# Shaping a minibinder against a tetratricopeptide repeat protein

The starting design is a 64-residue minibinder that lays its first β-strand alongside a strand of its target, a tetratricopeptide repeat protein from Actinomycetota. Its loops and tail reach toward nearby helices. All structures here are computed, and the verdicts on binding come from evaluating those models, not from measurement.

Target sequence: MAVWIDEDGVLVRPPEGASIEDSPLRTMDISGFPDGIRQVMEEVKKIPGDPGAYRAAIVDWAEKGAASRYALSPDEVIARSQPRPIESAQAAACFELGQELWHRGAKDDAVPWWREAHRLCPENWTYKRQAWTFVTTETGQPPDLLQPPNDVYEGSWYADVVMLGGGEKYVNAPDL

Starting design: RIRLLVIIDEDDDDNSIEITVIVFDDDDVSTYRYRSKDPDVTIPFRFRKNGKTFTVIVVYNRNR

Co-folded model of the target and the binder:
């Protein structure tokens, strides 16, 4: 996520997904990988993102300020900063409650709230990955992108990506 | 005058966040970083320009 703030304290771009570094997972040579892993990595390579373009946009703004084509008008920033649907807000609240319950040691009580977060906002794949981190810390097992990571959630990261329309639909790239 | 770029990198594999604040002041660029395993953070970044002290306070919640 990135936020651009001008000299007057004004946002000149909406809060947006941003990456300024290439992921090794996106750029590595996968030609020699076993088929199951290669299929996962092929979906990863489809995930939208152009760190080079985003770095170039930052440099342009650093050099030009308000004259940069990437510095948007206040009206355009507002137009791109729409509030999330109520279900997405409810999902976030459910996930935070599950996280708090887990941290307090009420682990069995956390699971239904994490499941509810996923039910309310299935397109937010990060709920499964965040919950996996809590459970993986307890068990010492790394997540398996092809298999369910634990009994908290049905399916796998790969299965969720495919259900949501593949790696192309995984995230929204910033509109530069 | 100064411009700010705030980048928040989330690592779902270890529940950590990294906050990078880049301060653009004419031809001068300064970078400040902070890493936390707490999903809720309030971080003051302090910097000085032209004899003045500026504080940027980053308030971030990972799921909000």
């Amino acid at each position: 996520m990135a936020v651009w703030i001008d000299e007057d304290g004004v946002l000149v771009r909406p809060p947006e997904g941003a990456s300024i570094e290439d992921s090794p997972l996106r750029t590595m040579d996968i030609s020699g990988f076993p088929d199951g892993i290669r299929q996962v990595m092929e979906e990863v390579k489809k995930i939208p993102g152009d760190p080079g373009a985003y770095r170039a946009a930052i440099v342009d703004w650093a050099e030009k300020g308000a004259a940069s084509r990437y510095a948007l008008s206040p009206d355009e920033v507002i137009a791109r900063s729409q509030p999330r649907p109520i279900e997405s807000a409810q999902a976030a609240a459910c996930f935070e409650l599950g996280q708090e319950l887990w941290h307090r040691g009420a682990k069995d009580d956390a699971v239904p709230w994490w499941r509810e977060a996923h039910r309310l906002c299935p397109e937010n794949w990060t709920y499964k990955r965040q919950a996996w981190t809590f459970v993986t810390t307890e068990t010492g097992q790394p997540p398996d992108l092809l298999q369910p990571p634990n009994d908290v959630y049905e399916g796998s990261w790969y299965a969720d990506v495919v259900m949501l329309g593949g790696g192309e639909k995984y995230v929204n790239a910033p509109d530069l | 005058r100064i411009r700010l770029l705030v980048i928040i990198d989330e690592d779902d594999d270890d529940n950590s966040i990294e906050i990078t604040v880049i301060v653009f002041d004419d031809d001068d660029v300064s970078t400040y970083r902070y890493r936390s395993k707490d999903p809720d953070v309030t971080i003051p970044f302090r910097f000085r320009k032209n004899g003045k002290t500026f504080t940027v306070i980053v308030v971030y919640n990972r799921n909000r």

Binder residues L4, V6 and I8 form backbone hydrogen bonds with target I5, V3 and M1. Between them, binder side chains face the target: R3 reaches E7, L5 rests on W4 and I58, and I7 meets I20. A binder loop around D13 lies near target R129 and T133, while the tail, R62 to R64, touches target F95, E96 and Q130.

Each mutant is made from the current lead, the best design so far, and compared with it. Replacements are always in the binder.

## The paired strand and the loop beyond it

The first mutant is R3->E. The arginine forms a salt bridge with target E7, hydrogen-bonds to the backbone of W61 and A62, and lies against D6 and G65. The result is a large predicted loss, and the starting design stays. The mutant cannot be placed reliably on the target, probably because glutamate brings a negative charge to an acidic spot and cannot donate hydrogen bonds to the backbone.

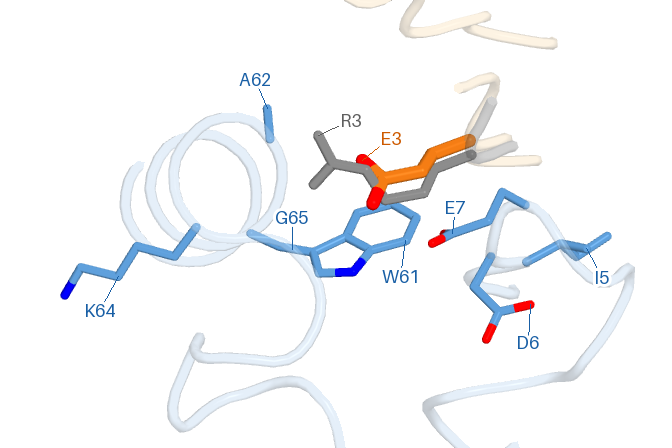
R3->E near target E7, W61 and A62, with the old side chain in gray, the new one in orange and target residues in blue. These views use one predicted model apiece and draw its polar contacts as dashes; the text goes by what most predictions agree on, which may be fewer bonds.

D13->F replaces a loop aspartate that forms a salt bridge with target R129. The modelled interface improves, and this mutant becomes the current lead. The phenylalanine settles against target L25, while binder D12 gives up its contacts with R129 and T133 and binder R62 comes close to the like-charged R129. Covering nonpolar surface may be worth more here than an ion pair that competes with water.

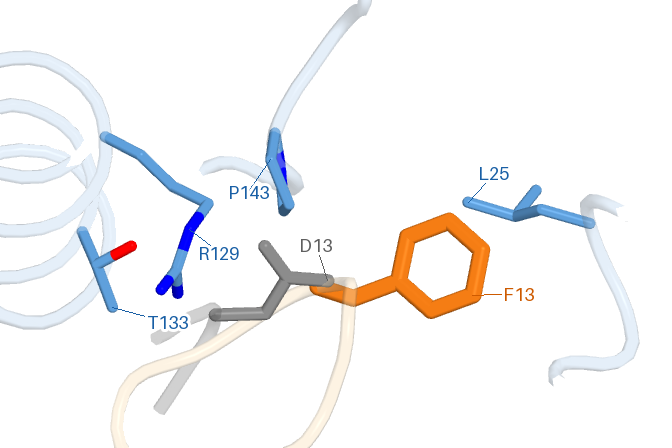
D13->F with target L25, R129 and T133.

R3->K/L5->F changes both the arginine paired with target E7 and the leucine resting on target W4 and I58. Predicted binding is stronger, and both replacements are carried forward. Lysine keeps the salt bridge, and phenylalanine extends the leucine's contacts to target A2, I20 and Y54. Binder I7 and F24 gain contacts too. Better filling of a hydrophobic pocket is a plausible cause, although the two replacements are not tested apart.

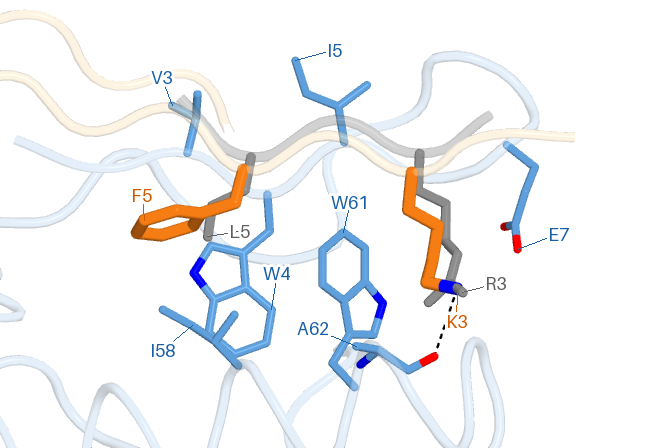
R3->K/L5->F among target W4, E7, I58 and W61.

## The rim and the tail

In R1->Q/D28->G/D40->N/K49->S, the old R1 touches target E7 and D40 hydrogen-bonds to target Q99; the other two have no consistent partner. This mutant is expected to be a stronger binder and takes over as the current lead, with all four replacements. Q1 still touches E7, N40 only grazes Q99, and binder E10 loses a salt bridge to target R129. The contacts do not explain the gain.

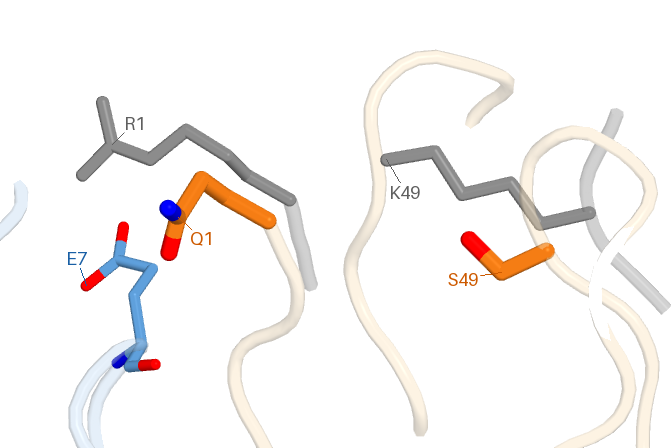
R1->Q and K49->S, shown with target E7.

P39->E/R62->L alters a loop proline with no regular target contact and a tail arginine lying against target Q130. The modelled interface deteriorates, so neither is kept. E39 adds hydrogen bonds to target Q99 and H103, and L62 still meets Q130. The cost may lie in losing proline's rigidity or arginine's polar tip, but the contacts do not reveal it.

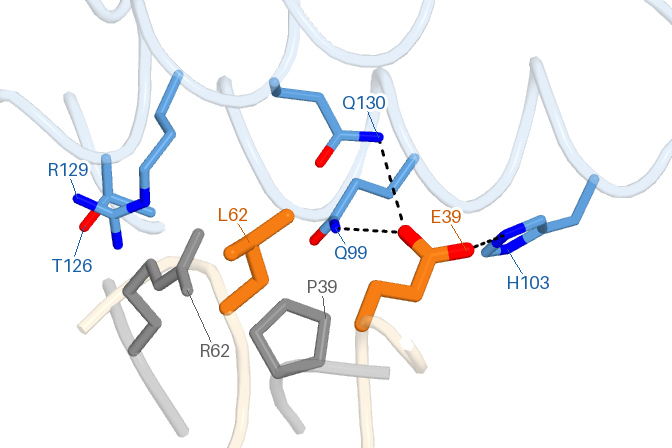
P39->E/R62->L near target Q99, H103 and Q130.

L4->T/F5->E/E10->Q/R62->F involves a residue backbone-paired with target I5, the pocket phenylalanine, a glutamate grazing target R129, and the arginine on target Q130. Predicted binding is much weaker, and the mutant is dropped. T4 preserves the pairing and F62 stays on Q130, though other tail contacts disappear. E5 hydrogen-bonds to target W4 and Y54 but no longer reaches A2 or I20. Placing a charge in a hydrophobic pocket is a likely contributor, since it is costly to strip water from a carboxylate.

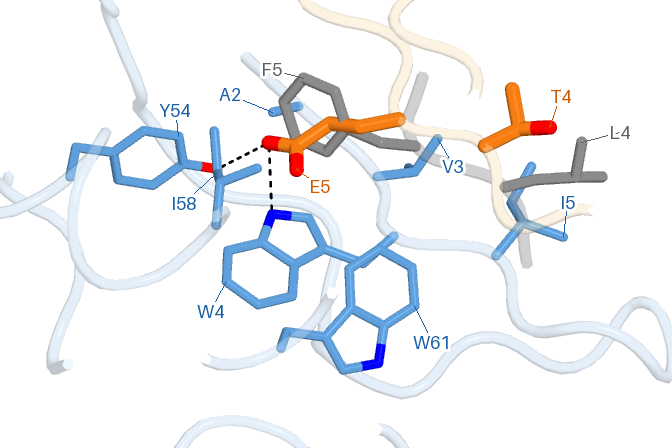
L4->T and F5->E beside target W4, I5, Y54 and I58.

E10->D/V59->T shortens the glutamate at the edge of target R129 and changes a valine with no lasting target contact. Predicted binding is about the same, and the current lead stands. Neither new residue engages the target, and binder Y60 slips off target M1 at no evident cost.

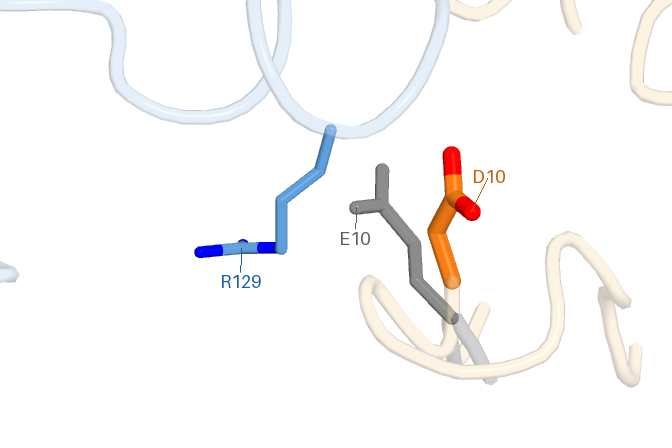
E10->D with target R129.

R62->N/N63->D acts on the tail, where R62 lies on target Q130 and N63 both hydrogen-bonds to Q130 and touches target F95. This pair is predicted to diminish binding sharply and is rejected. N62 makes only glancing contacts, D63 sits near the negative charge of target E96, and binder R64 loses contacts with R84 and E96. Repulsion may be loosening the whole tail.

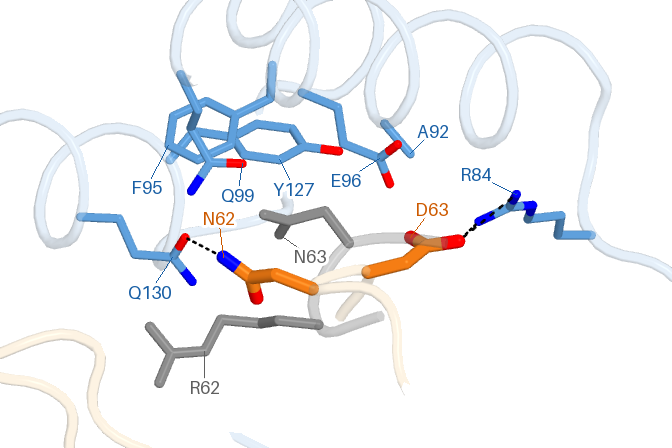
R62->N/N63->D near target F95, E96 and Q130.

## The pocket and the acidic patch beside it

Q1->R/K3->R/F5->L/D11->N restores three starting residues and changes an aspartate that brushes target R129. In the current lead, Q1 and K3 contact target E7 and F5 fills the pocket. The mutant is expected to be a weaker binder and is set aside. R1 adds a salt bridge to target D8 and R3 regains backbone hydrogen bonds, but L5 reaches only W4 and I58, and binder I7 and F24 each lose a contact. This suggests that the extra polar bonds do not make up for poorer packing.

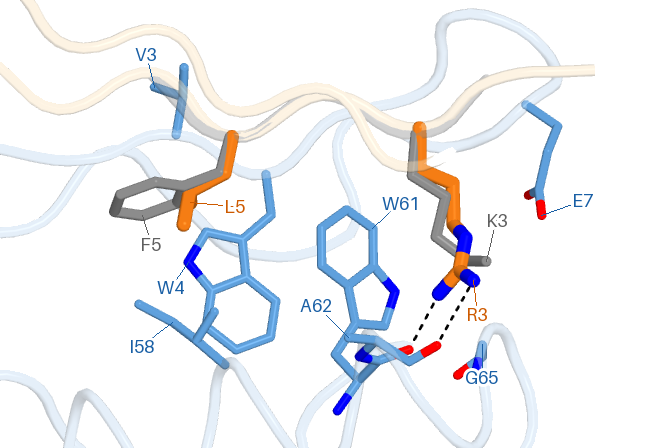
K3->R and F5->L among target W4, E7, I58 and W61.

K3->W/R64->A exchanges two basic residues, which form salt bridges with target E7 and E96 respectively. A large predicted loss follows, leaving the current lead in place. W3 hydrogen-bonds to E7 without balancing its charge, A64 hardly reaches the target, and binder F5 and I7 lose some packing. Either lost charge could matter, and the bulky indole may also disturb the strand.

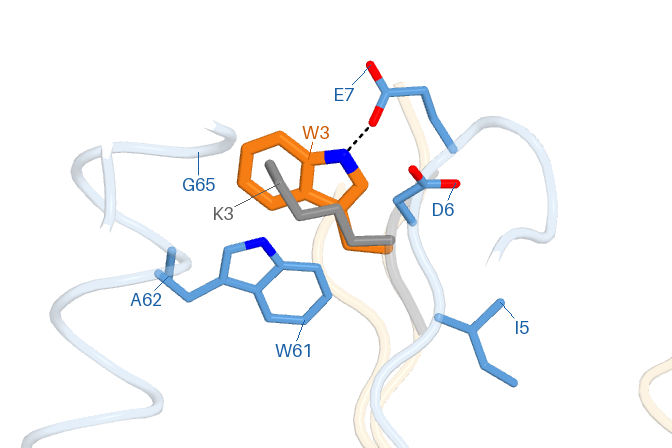
K3->W beside target D6, E7 and W61.

F5->W/F13->M/F24->Y/R64->Y changes the pocket residue, the contact with target L25, a ring resting on target I58 and A62, and the partner of target E96. Predicted binding is weaker, and none of these is retained. W5 turns toward target W61 and A62 and away from A2, I20 and Y54, while Y24 loses I58. M13 still meets L25, and Y64 touches E96 without a salt bridge. Tryptophan may be too large to sit as phenylalanine does, though any of the four could contribute.

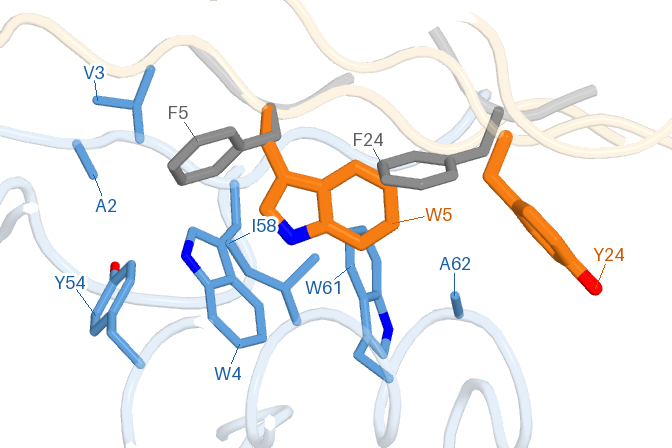
F5->W and F24->Y around target W4, I58, W61 and A62.

K3->Q/D12->E/P39->L/R62->K replaces the partner of target E7, an aspartate skimming target S23, L25 and R129, the loop proline, and the arginine on target Q130. The modelled interface deteriorates greatly, and the mutant is discarded. E12 finds target W125, R129 and Y170, and both L39 and K62 touch Q130. Q3 hydrogen-bonds to the backbone of target W61 but loses E7, which again points toward a need for positive charge at this position.

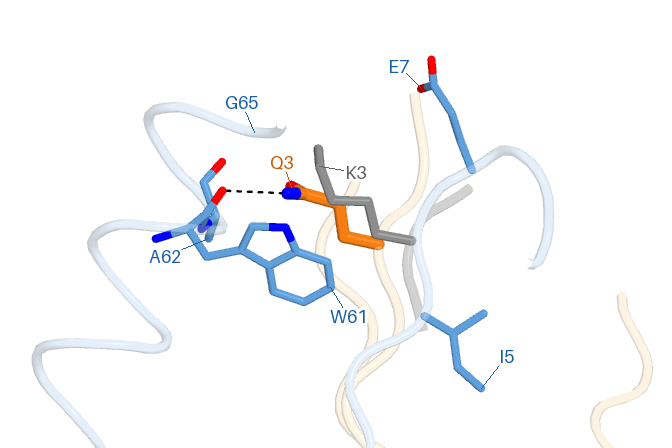
K3->Q near target E7, W61 and A62.

K3->Y/L4->Y/D14->E/N40->Y changes the lysine on target E7, the leucine paired with target I5, and two residues lightly touching target T133 and Q99. This mutant is expected to be a far weaker binder and is not adopted. No dependable bound arrangement emerges, so its contacts cannot be read. The missing positive charge at binder position 3 is a suspect, but it is not isolated here.

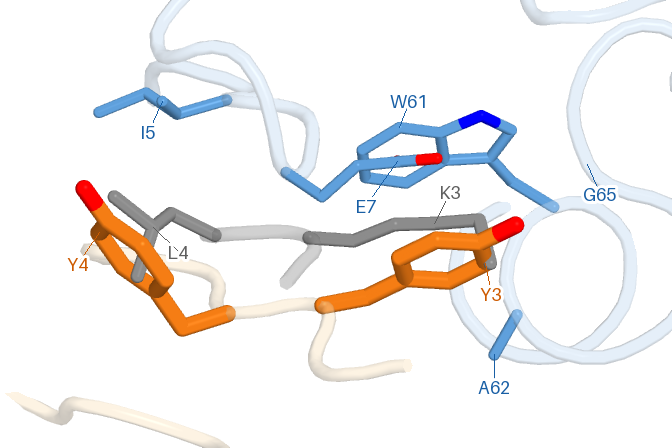
K3->Y and L4->Y with target I5, E7 and W61.

## Outer strands, loops and the terminus

I43->V trims a strand residue that has no stable contact with the target. The modelled interface is essentially unchanged, and isoleucine stays. Valine makes no contact either, and it is likewise β-branched and well suited to a strand.

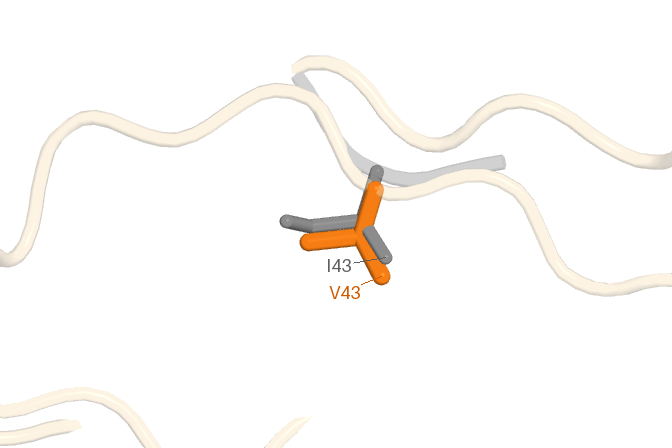
I43->V, with no target residue near enough to be drawn.

N15->Q/D38->E lengthens an asparagine resting on target T133 and an aspartate without a regular partner. There is no clear predicted gain or loss, so the current lead holds. Q15 keeps T133 and E38 remains free, suggesting that these loops have room for an extra methylene.

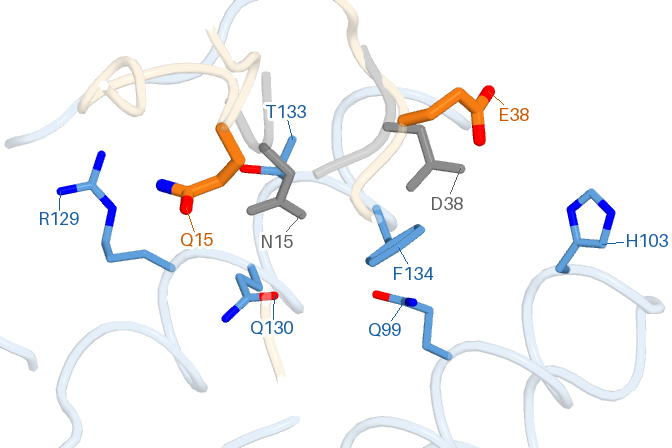
N15->Q/D38->E near target Q99, Q130 and T133.

V59->T, now on its own, changes a valine that lies off the interface. Predicted binding stays level, and the replacement is not taken up. The similarly shaped threonine also makes no contact, and a new backbone hydrogen bond from binder D11 to target R129 brings no apparent benefit.

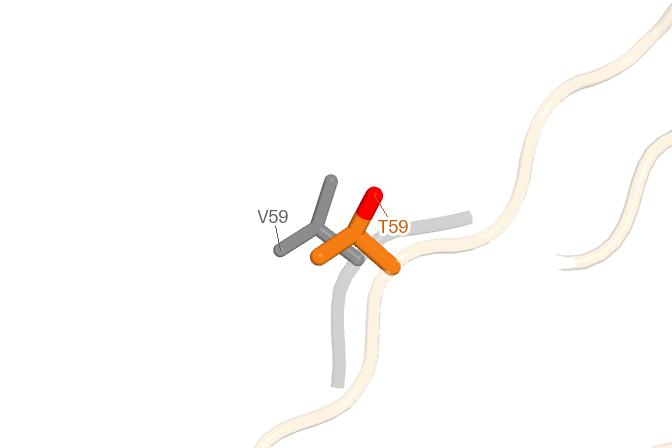
V59->T, which has no target residue close enough to show.

D9->S/R64->Q replaces an aspartate grazing target A18 and the arginine that bonds to both target R84 and E96. The mutant is expected to bind about as well as the current lead, which remains. S9 has no steady partner, and Q64 keeps its backbone hydrogen bond to R84 but loses E96. That salt bridge appears dispensable, making position 3 the likelier source of the loss with K3->W/R64->A.

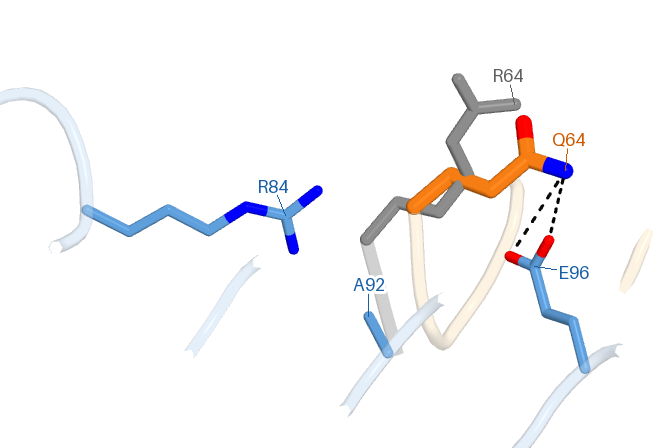
R64->Q with target R84, A92 and E96.

E10->D alone shortens the glutamate that just reaches target R129. The modelled interface is no better or worse, and glutamate is kept. D10 loses that touch, binder N15 leaves target T133, and binder F13 moves from target L25 to R129. The loop seems to have more than one comparable resting place, so the benefit of F13 may not depend on L25 specifically.

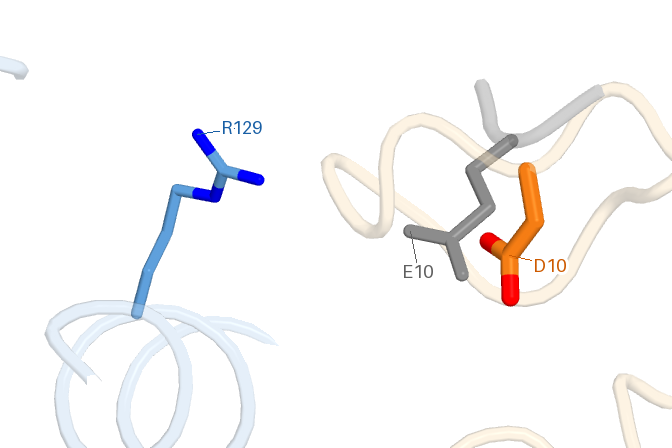
E10->D beside target R129.

D38->T changes a loop aspartate with no persistent target contact. Predicted binding is much the same, and the current lead is retained. Threonine finds no partner either. Contacts from binder Y60, N63 and R64 to target M1, F95 and R84 fade, suggesting that they contribute little.

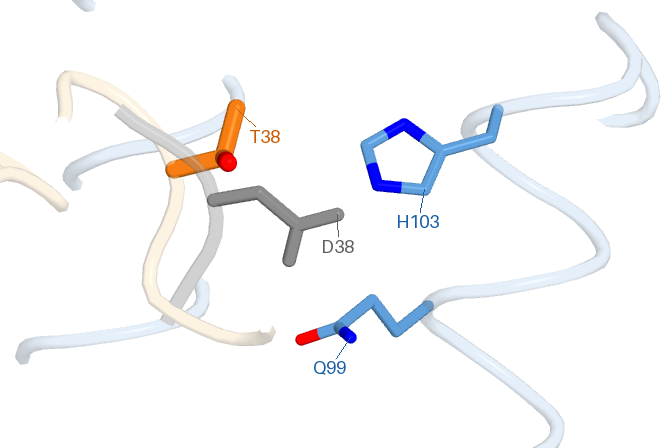
D38->T near target Q99 and H103.

## What the target asks of a binder

The best design overall carries R1->Q/R3->K/L5->F/D13->F/D28->G/D40->N/K49->S. It is expected to be a much stronger binder than the starting design, and its interface is modelled with confidence.

Final design: QIKLFVIIDEDDFDNSIEITVIVFDDDGVSTYRYRSKDPNVTIPFRFRSNGKTFTVIVVYNRNR

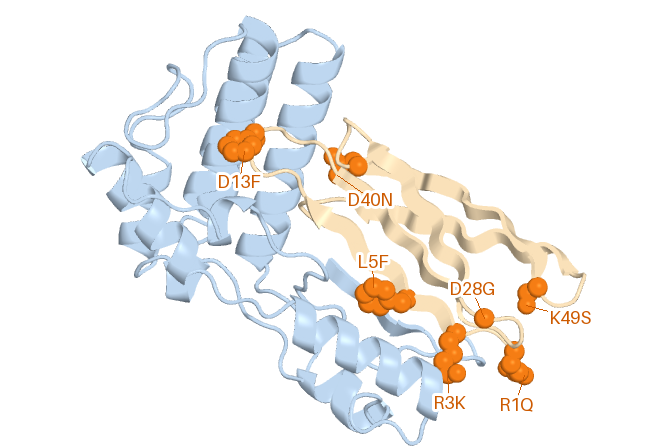
The whole final complex, with the target in pale blue, the binder in pale orange and side chains that differ from the start as orange spheres.

The predictions favor a binder strand that pairs through positions 4, 6 and 8 with target I5, V3 and M1. On that strand, position 3 needs a positive side chain, lysine or arginine, facing target E7. At position 5, the preferred designs place phenylalanine among target A2, W4, I20, Y54 and I58, supported by binder I7 and F24. Mutants with leucine, tryptophan or glutamate there fare worse, though each carries other replacements too.

In the loop, phenylalanine is favored over aspartate at binder position 13, near target L25 and R129. In the tail, the models favor keeping R62 and N63 against target Q130, although neither is tested alone. Binder positions 9, 10, 15, 38, 43, 59 and 64 tolerate the modest changes tried.

The predictions argue against an acidic or neutral residue facing target E7, a charge inside the hydrophobic pocket, and an aspartate next to target E96. They also give little reason to add polar bonds around the rim, where new ones repeatedly appear without any predicted gain.